# A nanobody against yeast RAM2, replacement by replacement

The starting design is a 124-residue nanobody (VHH) that cannot be placed on its target with any certainty, so none of its contacts can be described. The target is RAM2 of Saccharomyces cerevisiae, the alpha subunit shared by protein farnesyltransferase and geranylgeranyltransferase type 1. Every structure and binding outcome discussed here comes from computational prediction rather than measurement.

Target sequence: MEEYDYSDVKPLPIETDLQDELCRIMYTEDYKRLMGLARALISLNELSPRALQLTAEIIDVAPAFYTIWNYRFNIVRHMMSESEDTVLYLNKELDWLDEVTLNNPKNYQIWSYRQSLLKLHPSPSFKRELPILKLMIDDDSKNYHVWSYRKWCCLFFSDFQHELAYASDLIETDIYNNSAWTHRMFYWVNAKDVISKVELADELQFIMDKIQLVPQNISPWTYLRGFQELFHDRLQWDSKVVDFATTFIGDVLSLPIGSPEDLPEIESSYALEFLAYHWGADPCTRDNAVKAYSLLAIKYDPIRKNLWHHKINNLN

Starting nanobody: QVQLVESGGGMVQPGGSLRLSCAASGFIFSIYAMSWVRRAPGKGPEWVSTISGSGGSTSYADSVKGRFTISRDNAKNTLYLQMNSLKPEDTALYYCARDLETYYDSSGSEFDYWGQGTQVTVSS

The predicted pose of the binder on its target:
Amino acid sequence: MEEYDYSDVKPLPIETDLQDELCRIMYTEDYKRLMGLARALISLNELSPRALQLTAEIIDVAPAFYTIWNYRFNIVRHMMSESEDTVLYLNKELDWLDEVTLNNPKNYQIWSYRQSLLKLHPSPSFKRELPILKLMIDDDSKNYHVWSYRKWCCLFFSDFQHELAYASDLIETDIYNNSAWTHRMFYWVNAKDVISKVELADELQFIMDKIQLVPQNISPWTYLRGFQELFHDRLQWDSKVVDFATTFIGDVLSLPIGSPEDLPEIESSYALEFLAYHWGADPCTRDNAVKAYSLLAIKYDPIRKNLWHHKINNLN
Amino acid sequence: QVQLVESGGGMVQPGGSLRLSCAASGFIFSIYAMSWVRRAPGKGPEWVSTISGSGGSTSYADSVKGRFTISRDNAKNTLYLQMNSLKPEDTALYYCARDLETYYDSSGSEFDYWGQGTQVTVSS
């Protein structure tokens, strides 16, 4: 890190409302010095290389402090406007931000700042974002902030070219990764104005293949239900999906509703839940839905029995 | 600040060997693919070789396959090109470049930073 001379700057003291006991914090002398200098430079509206460096030092120790991120953005915007190569300047800032991201993987301020840099950038590139996004997803494939930023990039760039394959690869690596399933749905909702019958048939086959591998995995069942809700006017899946889901529950619907110990084990309680939801949407199949919810309440998902009783009541 | 500094060039007779190095700084080296690109006298740039960020995947131009080996040391932030069985047509200025190619980018290489280059001359 470069060492700058601040001897001309009179630090402004850290001031907290003495009436707010929750804001009384024990500060180190180094922290007090950094914040005092920052307050002084902010009040002077100094947009300089030493101010930029000061914000980096403060972000290192207090990465959630919004005021410092905003001040840094103002410095960067000013200095880039004076730069001979604006693109190079902002790419250097993005490279710096990659290192901050590595050290602070859960901090949402970083991703908000990154969006602001891309909006400012005269020639932003989704390809340039992919290395850090890959690193962060490889480190934590369920990091909500990173997935949110990737979705934002897809929309900002209007570029979904690789997203279906990416979601597929992550599902192959970990079939339980709900973030990957959610991103696959994001693709179908946003990437295309028109989805062909061939694409819909291929997607159903993909879902059924993944359910067959691990029938008691909630993610593909939830995905299947959401896909049908969003695209049901264009789907001719009803009998195929019902037949498929029925294979995971055996003949449990033909049995009398008695004691839980009299009911057999099933391959997937999520199949039973899916069928109940499907049948509940049509008055002609409502009795099947009531029975399926009853079986969930009694044996196959009794932890959520109040939910199932509520569902039954809403059908009547 | 991103910097790429090439070294290891020089003069060598046909059939000789050289090892090029590229010292990288100012970015997370291990997450970027890296490439060697060369520019012969009076010619445009020619892609030579690419290595993935982890070092697990490499690719080569047909003109150098079997003779050149790209490698990297992520602990030292250094990219290498071992050049064996050198020919006069390998004479060029060799550049180290940061490559934006990822497993999601099948459209080919896109380079956002370049070094100054190191001269390789192969002659009797």

Residues are numbered sequentially along each chain, without an antibody numbering scheme. Each variant is made from, and compared with, the best design so far, called the reference.

## Glutamate 101 to threonine, serine 109 to proline

Changing glutamate 101 to threonine and serine 109 to proline, both in the binder's CDR3 loop, leaves predicted affinity about the same. The variant sheds a negative charge and restricts the backbone, but its placement remains uncertain and offers no contacts to interpret. The starting design stays the reference.

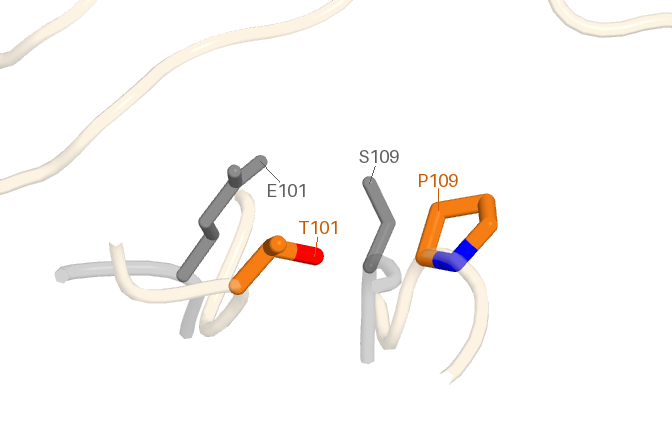
Glutamate 101 to threonine and serine 109 to proline, with old side chains gray and new ones orange; target residues, blue in other close-ups, are too distant to be drawn. These views use one predicted model apiece and draw its polar contacts as dashes; a bond that most other predictions lack is treated as absent in the text.

## Isoleucine 28 to leucine, glutamate 101 to threonine

Predicted affinity increases slightly with isoleucine 28 to leucine in CDR1 and glutamate 101 to threonine. The nanobody now adopts a defined position. Its Leu28 rests against Asp98, Glu99 and Leu102 of a target helix, where an aliphatic group can meet both the leucine and the carbon stems of the acids. Binder Thr101 makes no lasting contact, so any contribution from it is probably indirect. Both replacements are carried forward.

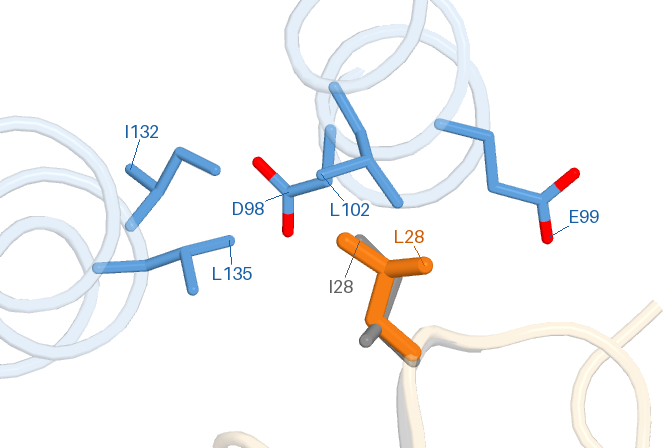
Isoleucine 28 to leucine, beside target Asp98, Glu99, Leu102, Ile132 and Leu135.

## Leucine 28 to isoleucine, tyrosine 104 to phenylalanine

The pairing of leucine 28 to isoleucine with tyrosine 104 to phenylalanine is computed to be roughly neutral. Either isomer at binder position 28 touches the same target residues. In CDR3, Phe104 keeps the tyrosine's packing against target His162 and Tyr166 but, lacking a hydroxyl, loses the hydrogen bond to Asp169. This suggests that the ring matters more than the hydroxyl. The reference is unchanged.

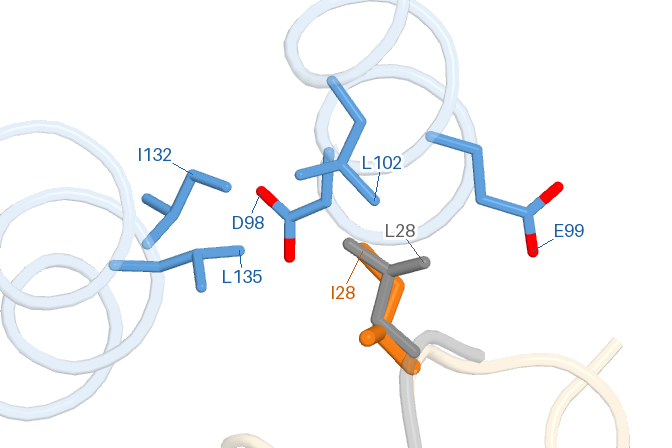
Leucine 28 to isoleucine, with target Asp98, Glu99 and Leu102 nearby.

## Leucine 28 to isoleucine, threonine 102 to proline, tyrosine 103 to leucine

Combining leucine 28 to isoleucine, threonine 102 to proline and tyrosine 103 to leucine is computed to be unfavorable. In the reference, binder Thr102 grazes target Lys127 and Leu130, while its CDR3 neighbor Tyr103 has no regular partner on the target. The variant can no longer be placed reliably, so its contacts cannot identify the cause. It is set aside.

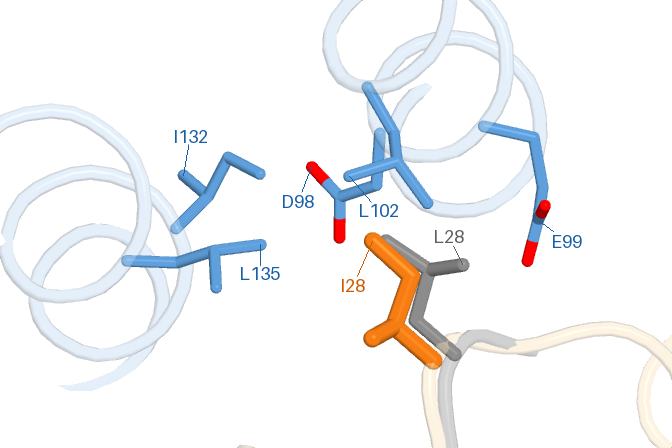
Leucine 28 to isoleucine, among target Asp98, Glu99, Leu102, Ile132 and Leu135.

## Leucine 28 to isoleucine, threonine 102 to proline

With only leucine 28 to isoleucine and threonine 102 to proline, predicted affinity increases slightly. Binder Ile28 retains the leucine's partners, and Pro102 lies more fully against target Lys127 and Leu130 than threonine does. Its nonpolar ring plausibly suits the leucine and the lysine's methylene chain. This variant becomes the reference.

It differs from the preceding variant only in keeping Tyr103, which traces that setback to leucine at position 103. A residue without a steady target contact can still matter, perhaps by supporting its loop.

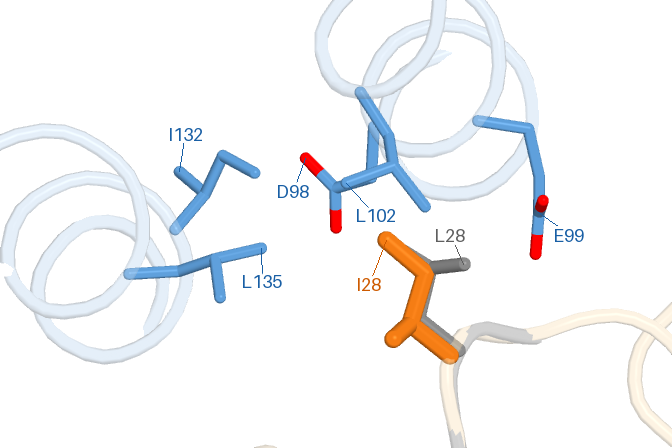
Leucine 28 to isoleucine, facing target Asp98, Glu99 and Leu102.

## Proline 102 to threonine, tyrosine 104 to tryptophan

Predicted affinity decreases slightly on changing proline 102 to threonine and tyrosine 104 to tryptophan. Binder Thr102 keeps target Leu130 but loses Lys127. Binder Trp104 reaches both His162 and Tyr166 of the target, whereas the tyrosine in this reference rests on His162 alone. The broader aromatic contact brings no net gain in this pairing, and neither replacement is kept.

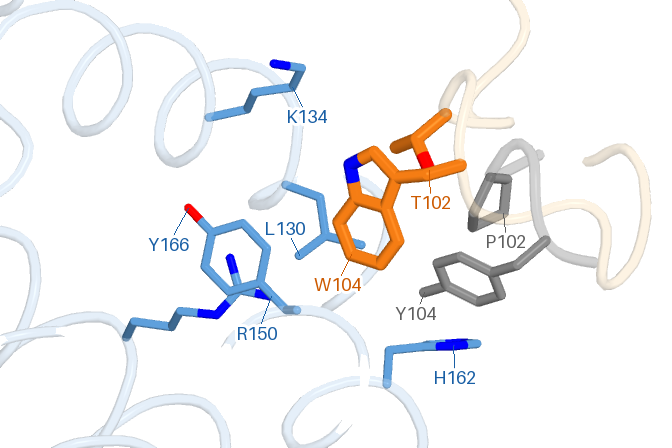
Tyrosine 104 to tryptophan and proline 102 to threonine, with the old binder overlaid on the new pose near target Leu130, His162 and Tyr166.

## Isoleucine 28 to phenylalanine, proline 102 to threonine

Isoleucine 28 to phenylalanine, together with proline 102 to threonine, is computed to be strongly unfavorable. The reference holds Ile28 against target Asp98, Glu99 and Leu102, but the variant has no dependable binding position and is dropped. Since Thr102 is tolerated in other designs, the likelier culprit is a rigid phenyl ring too bulky for this site, although that replacement is not tested alone.

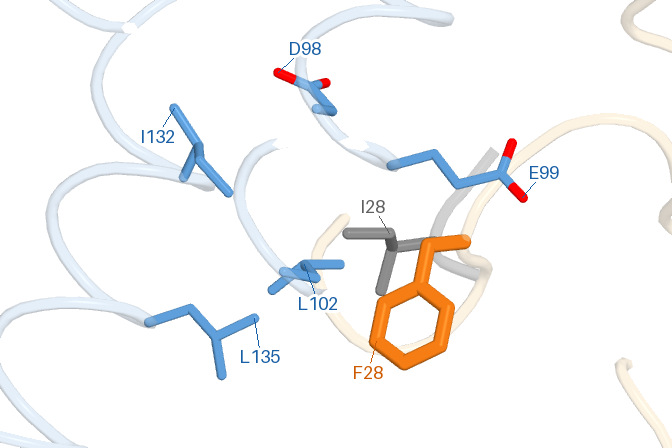
Isoleucine 28 to phenylalanine, near target Asp98, Glu99, Leu102, Ile132 and Leu135.

## Proline 102 to threonine, serine 107 to glutamate

Little changes in predicted affinity with proline 102 to threonine and serine 107 to glutamate. The proline's packing against target Lys127 and Leu130 shrinks to a light touch on Leu130, suggesting that this packing is worth little. Position 107 of CDR3 has no consistent target partner, with or without a charge. The reference stands.

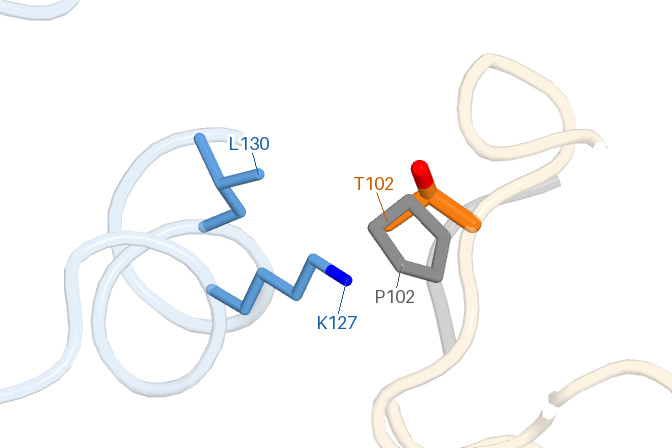
Proline 102 to threonine, beside target Lys127 and Leu130.

## Proline 102 to threonine, phenylalanine 111 to methionine

When proline 102 to threonine accompanies phenylalanine 111 to methionine, predicted affinity decreases. Binder Phe111 has no stable target contact in the reference, yet the variant's placement becomes uncertain. The aromatic ring may brace CDR3 in a way that flexible methionine cannot, but the contacts do not establish this. The variant is not retained.

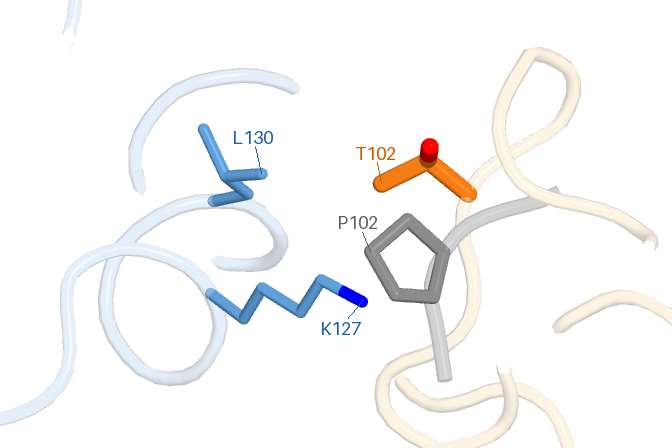
Proline 102 to threonine, with target Lys127 and Leu130 shown.

## Isoleucine 28 to leucine, tyrosine 32 to tryptophan

Two CDR1 replacements, isoleucine 28 to leucine and tyrosine 32 to tryptophan, are together computed to be favorable. In the reference, binder Tyr32 hydrogen-bonds to target Asp98 and lies against Pro131. Tryptophan gives up that bond but covers both Arg128 and Pro131 of the target. Binder Leu28 now rests only on target Leu102, and binder Gln1 leaves target Lys92.

A broad indole suits the surfaces of arginine and proline, and this may outweigh the lost contacts, though the effects of the two replacements are not separated. Both enter the new reference.

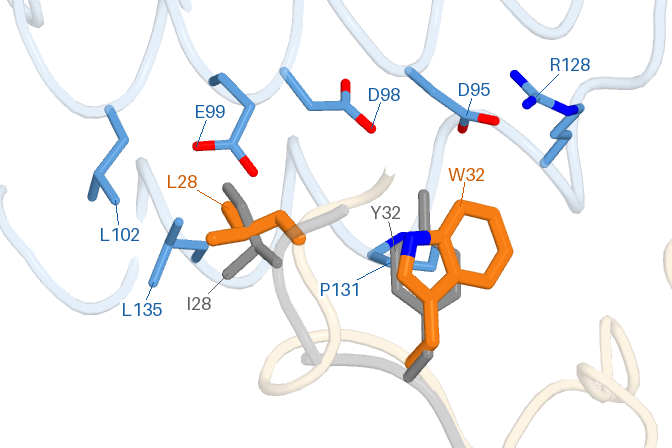
Isoleucine 28 to leucine and tyrosine 32 to tryptophan, near target Asp98, Leu102, Arg128 and Pro131.

## Proline 102 to methionine, serine 107 to leucine

Predicted affinity decreases with proline 102 to methionine and serine 107 to leucine. Binder Met102 meets target Lys134 in place of Lys127 and Leu130, while Leu107 finds no steady partner. Binder Tyr103 now packs against target Leu130 and His162 and hydrogen-bonds to Arg150, as binder Tyr104 loses His162. CDR3 appears to shift into an arrangement whose new contacts do not repay the losses. The reference is kept.

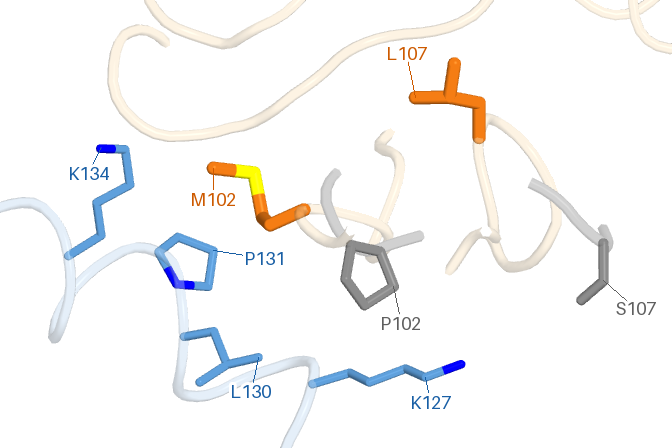
Proline 102 to methionine and serine 107 to leucine, with target Lys127, Leu130, Pro131 and Lys134.

## Serine 30 to lysine, proline 102 to threonine

The variant with serine 30 to lysine and proline 102 to threonine is computed to be about neutral. In CDR1, Lys30 just brushes target Leu102, where serine has no regular contact. Binder Thr102 keeps target Leu130 but not Lys127. Binder Gln1, Ile31 and Tyr104 gain packing against target Lys92, Asp98 and Ala165, respectively. These additions bring no net benefit, and the reference remains.

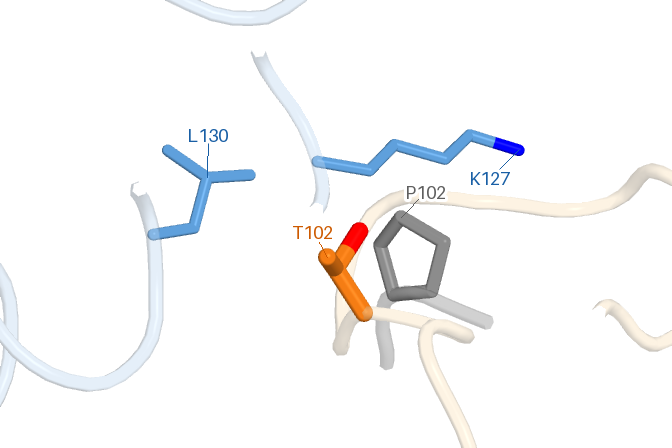
Proline 102 to threonine, next to target Lys127 and Leu130.

## Proline 102 to serine

On its own, proline 102 to serine leaves predicted affinity essentially level. Serine only skims target Leu130, and binder Leu100 loses target Arg128, while binder Gln1 and Val2 pick up contacts with target Lys92. The proline's packing against target Lys127 and Leu130 thus seems dispensable, or readily offset. The reference keeps proline.

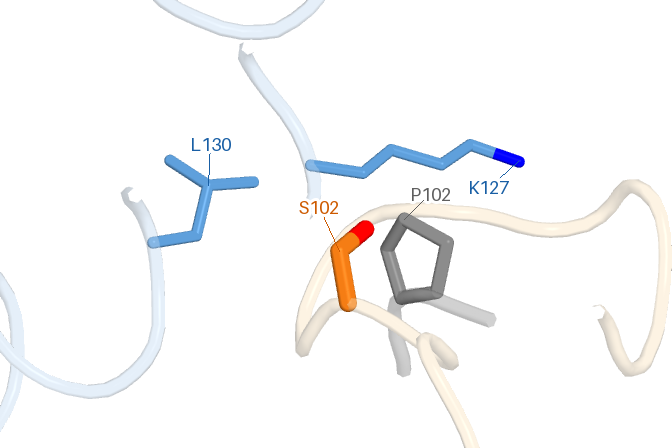
Proline 102 to serine, beside target Lys127 and Leu130.

## Leucine 28 to isoleucine, tryptophan 32 to tyrosine, threonine 101 to serine

With leucine 28 to isoleucine, tryptophan 32 to tyrosine and threonine 101 to serine, predicted affinity decreases sharply. The reference's CDR1 contacts with target Leu102, Arg128 and Pro131 give way to an unresolved placement, and the variant is discarded.

An earlier reference with Ile28 and Tyr32 has a defined position and differs from this variant only in having Thr101. That threonine therefore seems to matter despite lacking a steady target contact, possibly because its branched side chain helps shape CDR3.

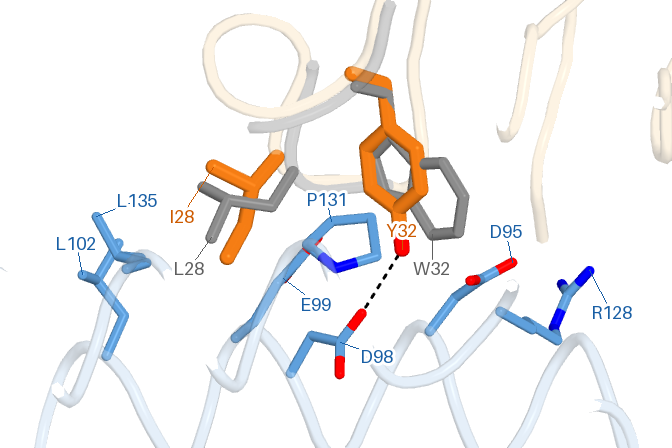
Leucine 28 to isoleucine and tryptophan 32 to tyrosine, near target Asp98, Leu102, Arg128 and Pro131.

## Serine 54 to glutamate, serine 107 to leucine

Serine 54 to glutamate in CDR2 and serine 107 to leucine in CDR3 make no appreciable difference to predicted affinity. Neither position engages the target consistently, before or after. Contacts appear between binder Gln1 and target Lys92 and between binder Asp112 and target Arg128, without evident advantage. Neither replacement is adopted.

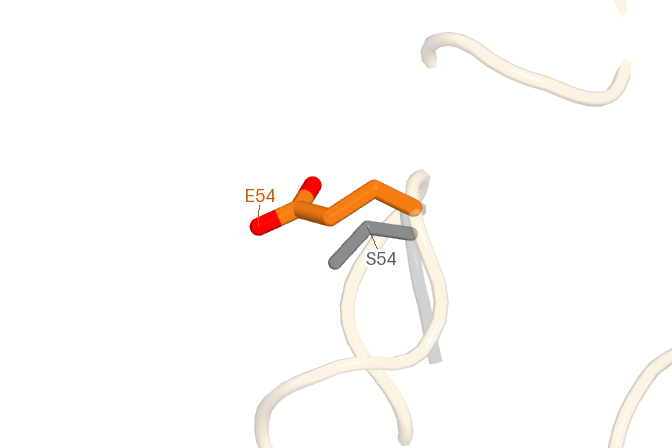
Serine 54 to glutamate, with no target residue near enough to be drawn.

## Glycine 53 to serine, proline 102 to asparagine

Changing glycine 53 to serine and proline 102 to asparagine is computed to be favorable. Direct contacts do not explain this: position 53 in CDR2 has no steady target partner in either design, and binder Asn102 trades the proline's packing for a faint touch on target Leu130.

Elsewhere, binder Tyr104 gains a backbone hydrogen bond to target His162 and packing against Ala165 and Tyr166, while binder Leu100 loses target Arg128. One inference is that the replacements let CDR3 seat its tyrosine more fully. The pair is carried into the reference.

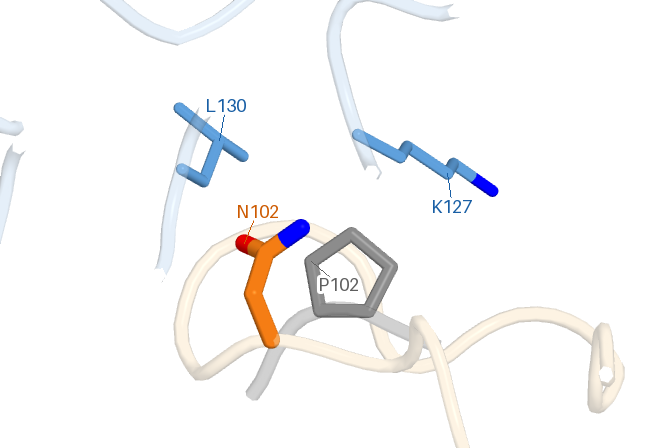
Proline 102 to asparagine, beside target Lys127 and Leu130.

## Asparagine 102 to threonine

After the single replacement of asparagine 102 to threonine, predicted affinity decreases. Threonine sits more firmly on target Leu130, and binder Val2, Leu100 and Tyr113 gain packing against target Asp95, Arg128 and Leu88, respectively. However, binder Tyr104 loses its backbone hydrogen bond to target His162 and its packing against Asp169, and binder Asp105 also parts from His162. Asparagine's advantage here probably lies in how it positions its neighbors, and it stays.

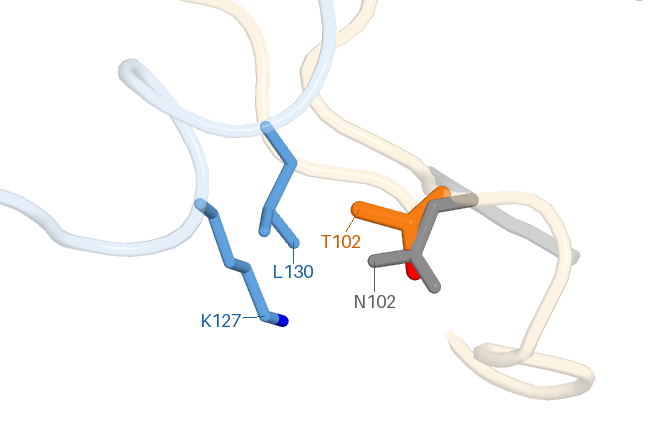
Asparagine 102 to threonine, beside target Lys127 and Leu130.

## The resulting design

The best design overall is the variant that introduces Ser53 and Asn102, and it also carries Leu28, Trp32 and Thr101. Its predicted affinity is far higher than that of the start, and its interface is modelled with moderate confidence.

Final nanobody: QVQLVESGGGMVQPGGSLRLSCAASGFLFSIWAMSWVRRAPGKGPEWVSTISSSGGSTSYADSVKGRFTISRDNAKNTLYLQMNSLKPEDTALYYCARDLTNYYDSSGSEFDYWGQGTQVTVSS

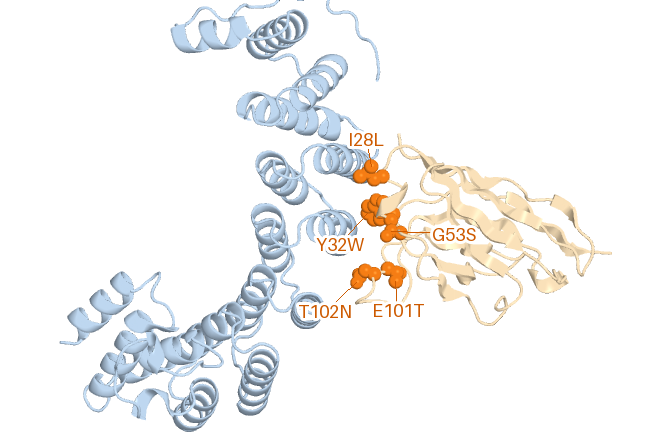
The whole final complex, with the target pale blue, the binder pale orange and side chains that differ from the start as orange spheres.

## What RAM2 asks of a binder

In CDR1, the predictions favor nonpolar side chains matched to their sites. Leucine or isoleucine at position 28 fits against target Asp98, Glu99 and Leu102, and tryptophan at 32 covers target Arg128 and Pro131. Binder Phe27 rests on target Asp95, and binder Ile31 on the target's hydrophobic Pro131, Ile132 and Leu135.

In CDR3, they favor an aromatic ring at 104. The binder's tyrosine lies against target His162, Ala165, Tyr166 and Asp169, with a backbone hydrogen bond to His162 and a further hydrogen bond to Asp169. The rest of the loop's interface is largely charged, though no variant tests it. Binder Asp105 and Glu110 form salt bridges with target Lys127, against which binder Leu100 packs, and binder Asp112 pairs with target Arg128. Target Asp95 takes a hydrogen bond from binder Tyr113 and a salt bridge from binder Arg98, which also lies near the like charge of target Arg128.

The predictions also favor residues that seem to support the loop: threonine at 101, asparagine at 102, tyrosine at 103 and, less certainly, phenylalanine at 111. They argue against serine at 101, leucine at 103 and, on the evidence of combined replacements only, phenylalanine at 28 and methionine at 102 or 111. Replacements at 30, 54 and 107 show no benefit, and extra packing at 102 is best avoided when it loosens the seating of binder Tyr104.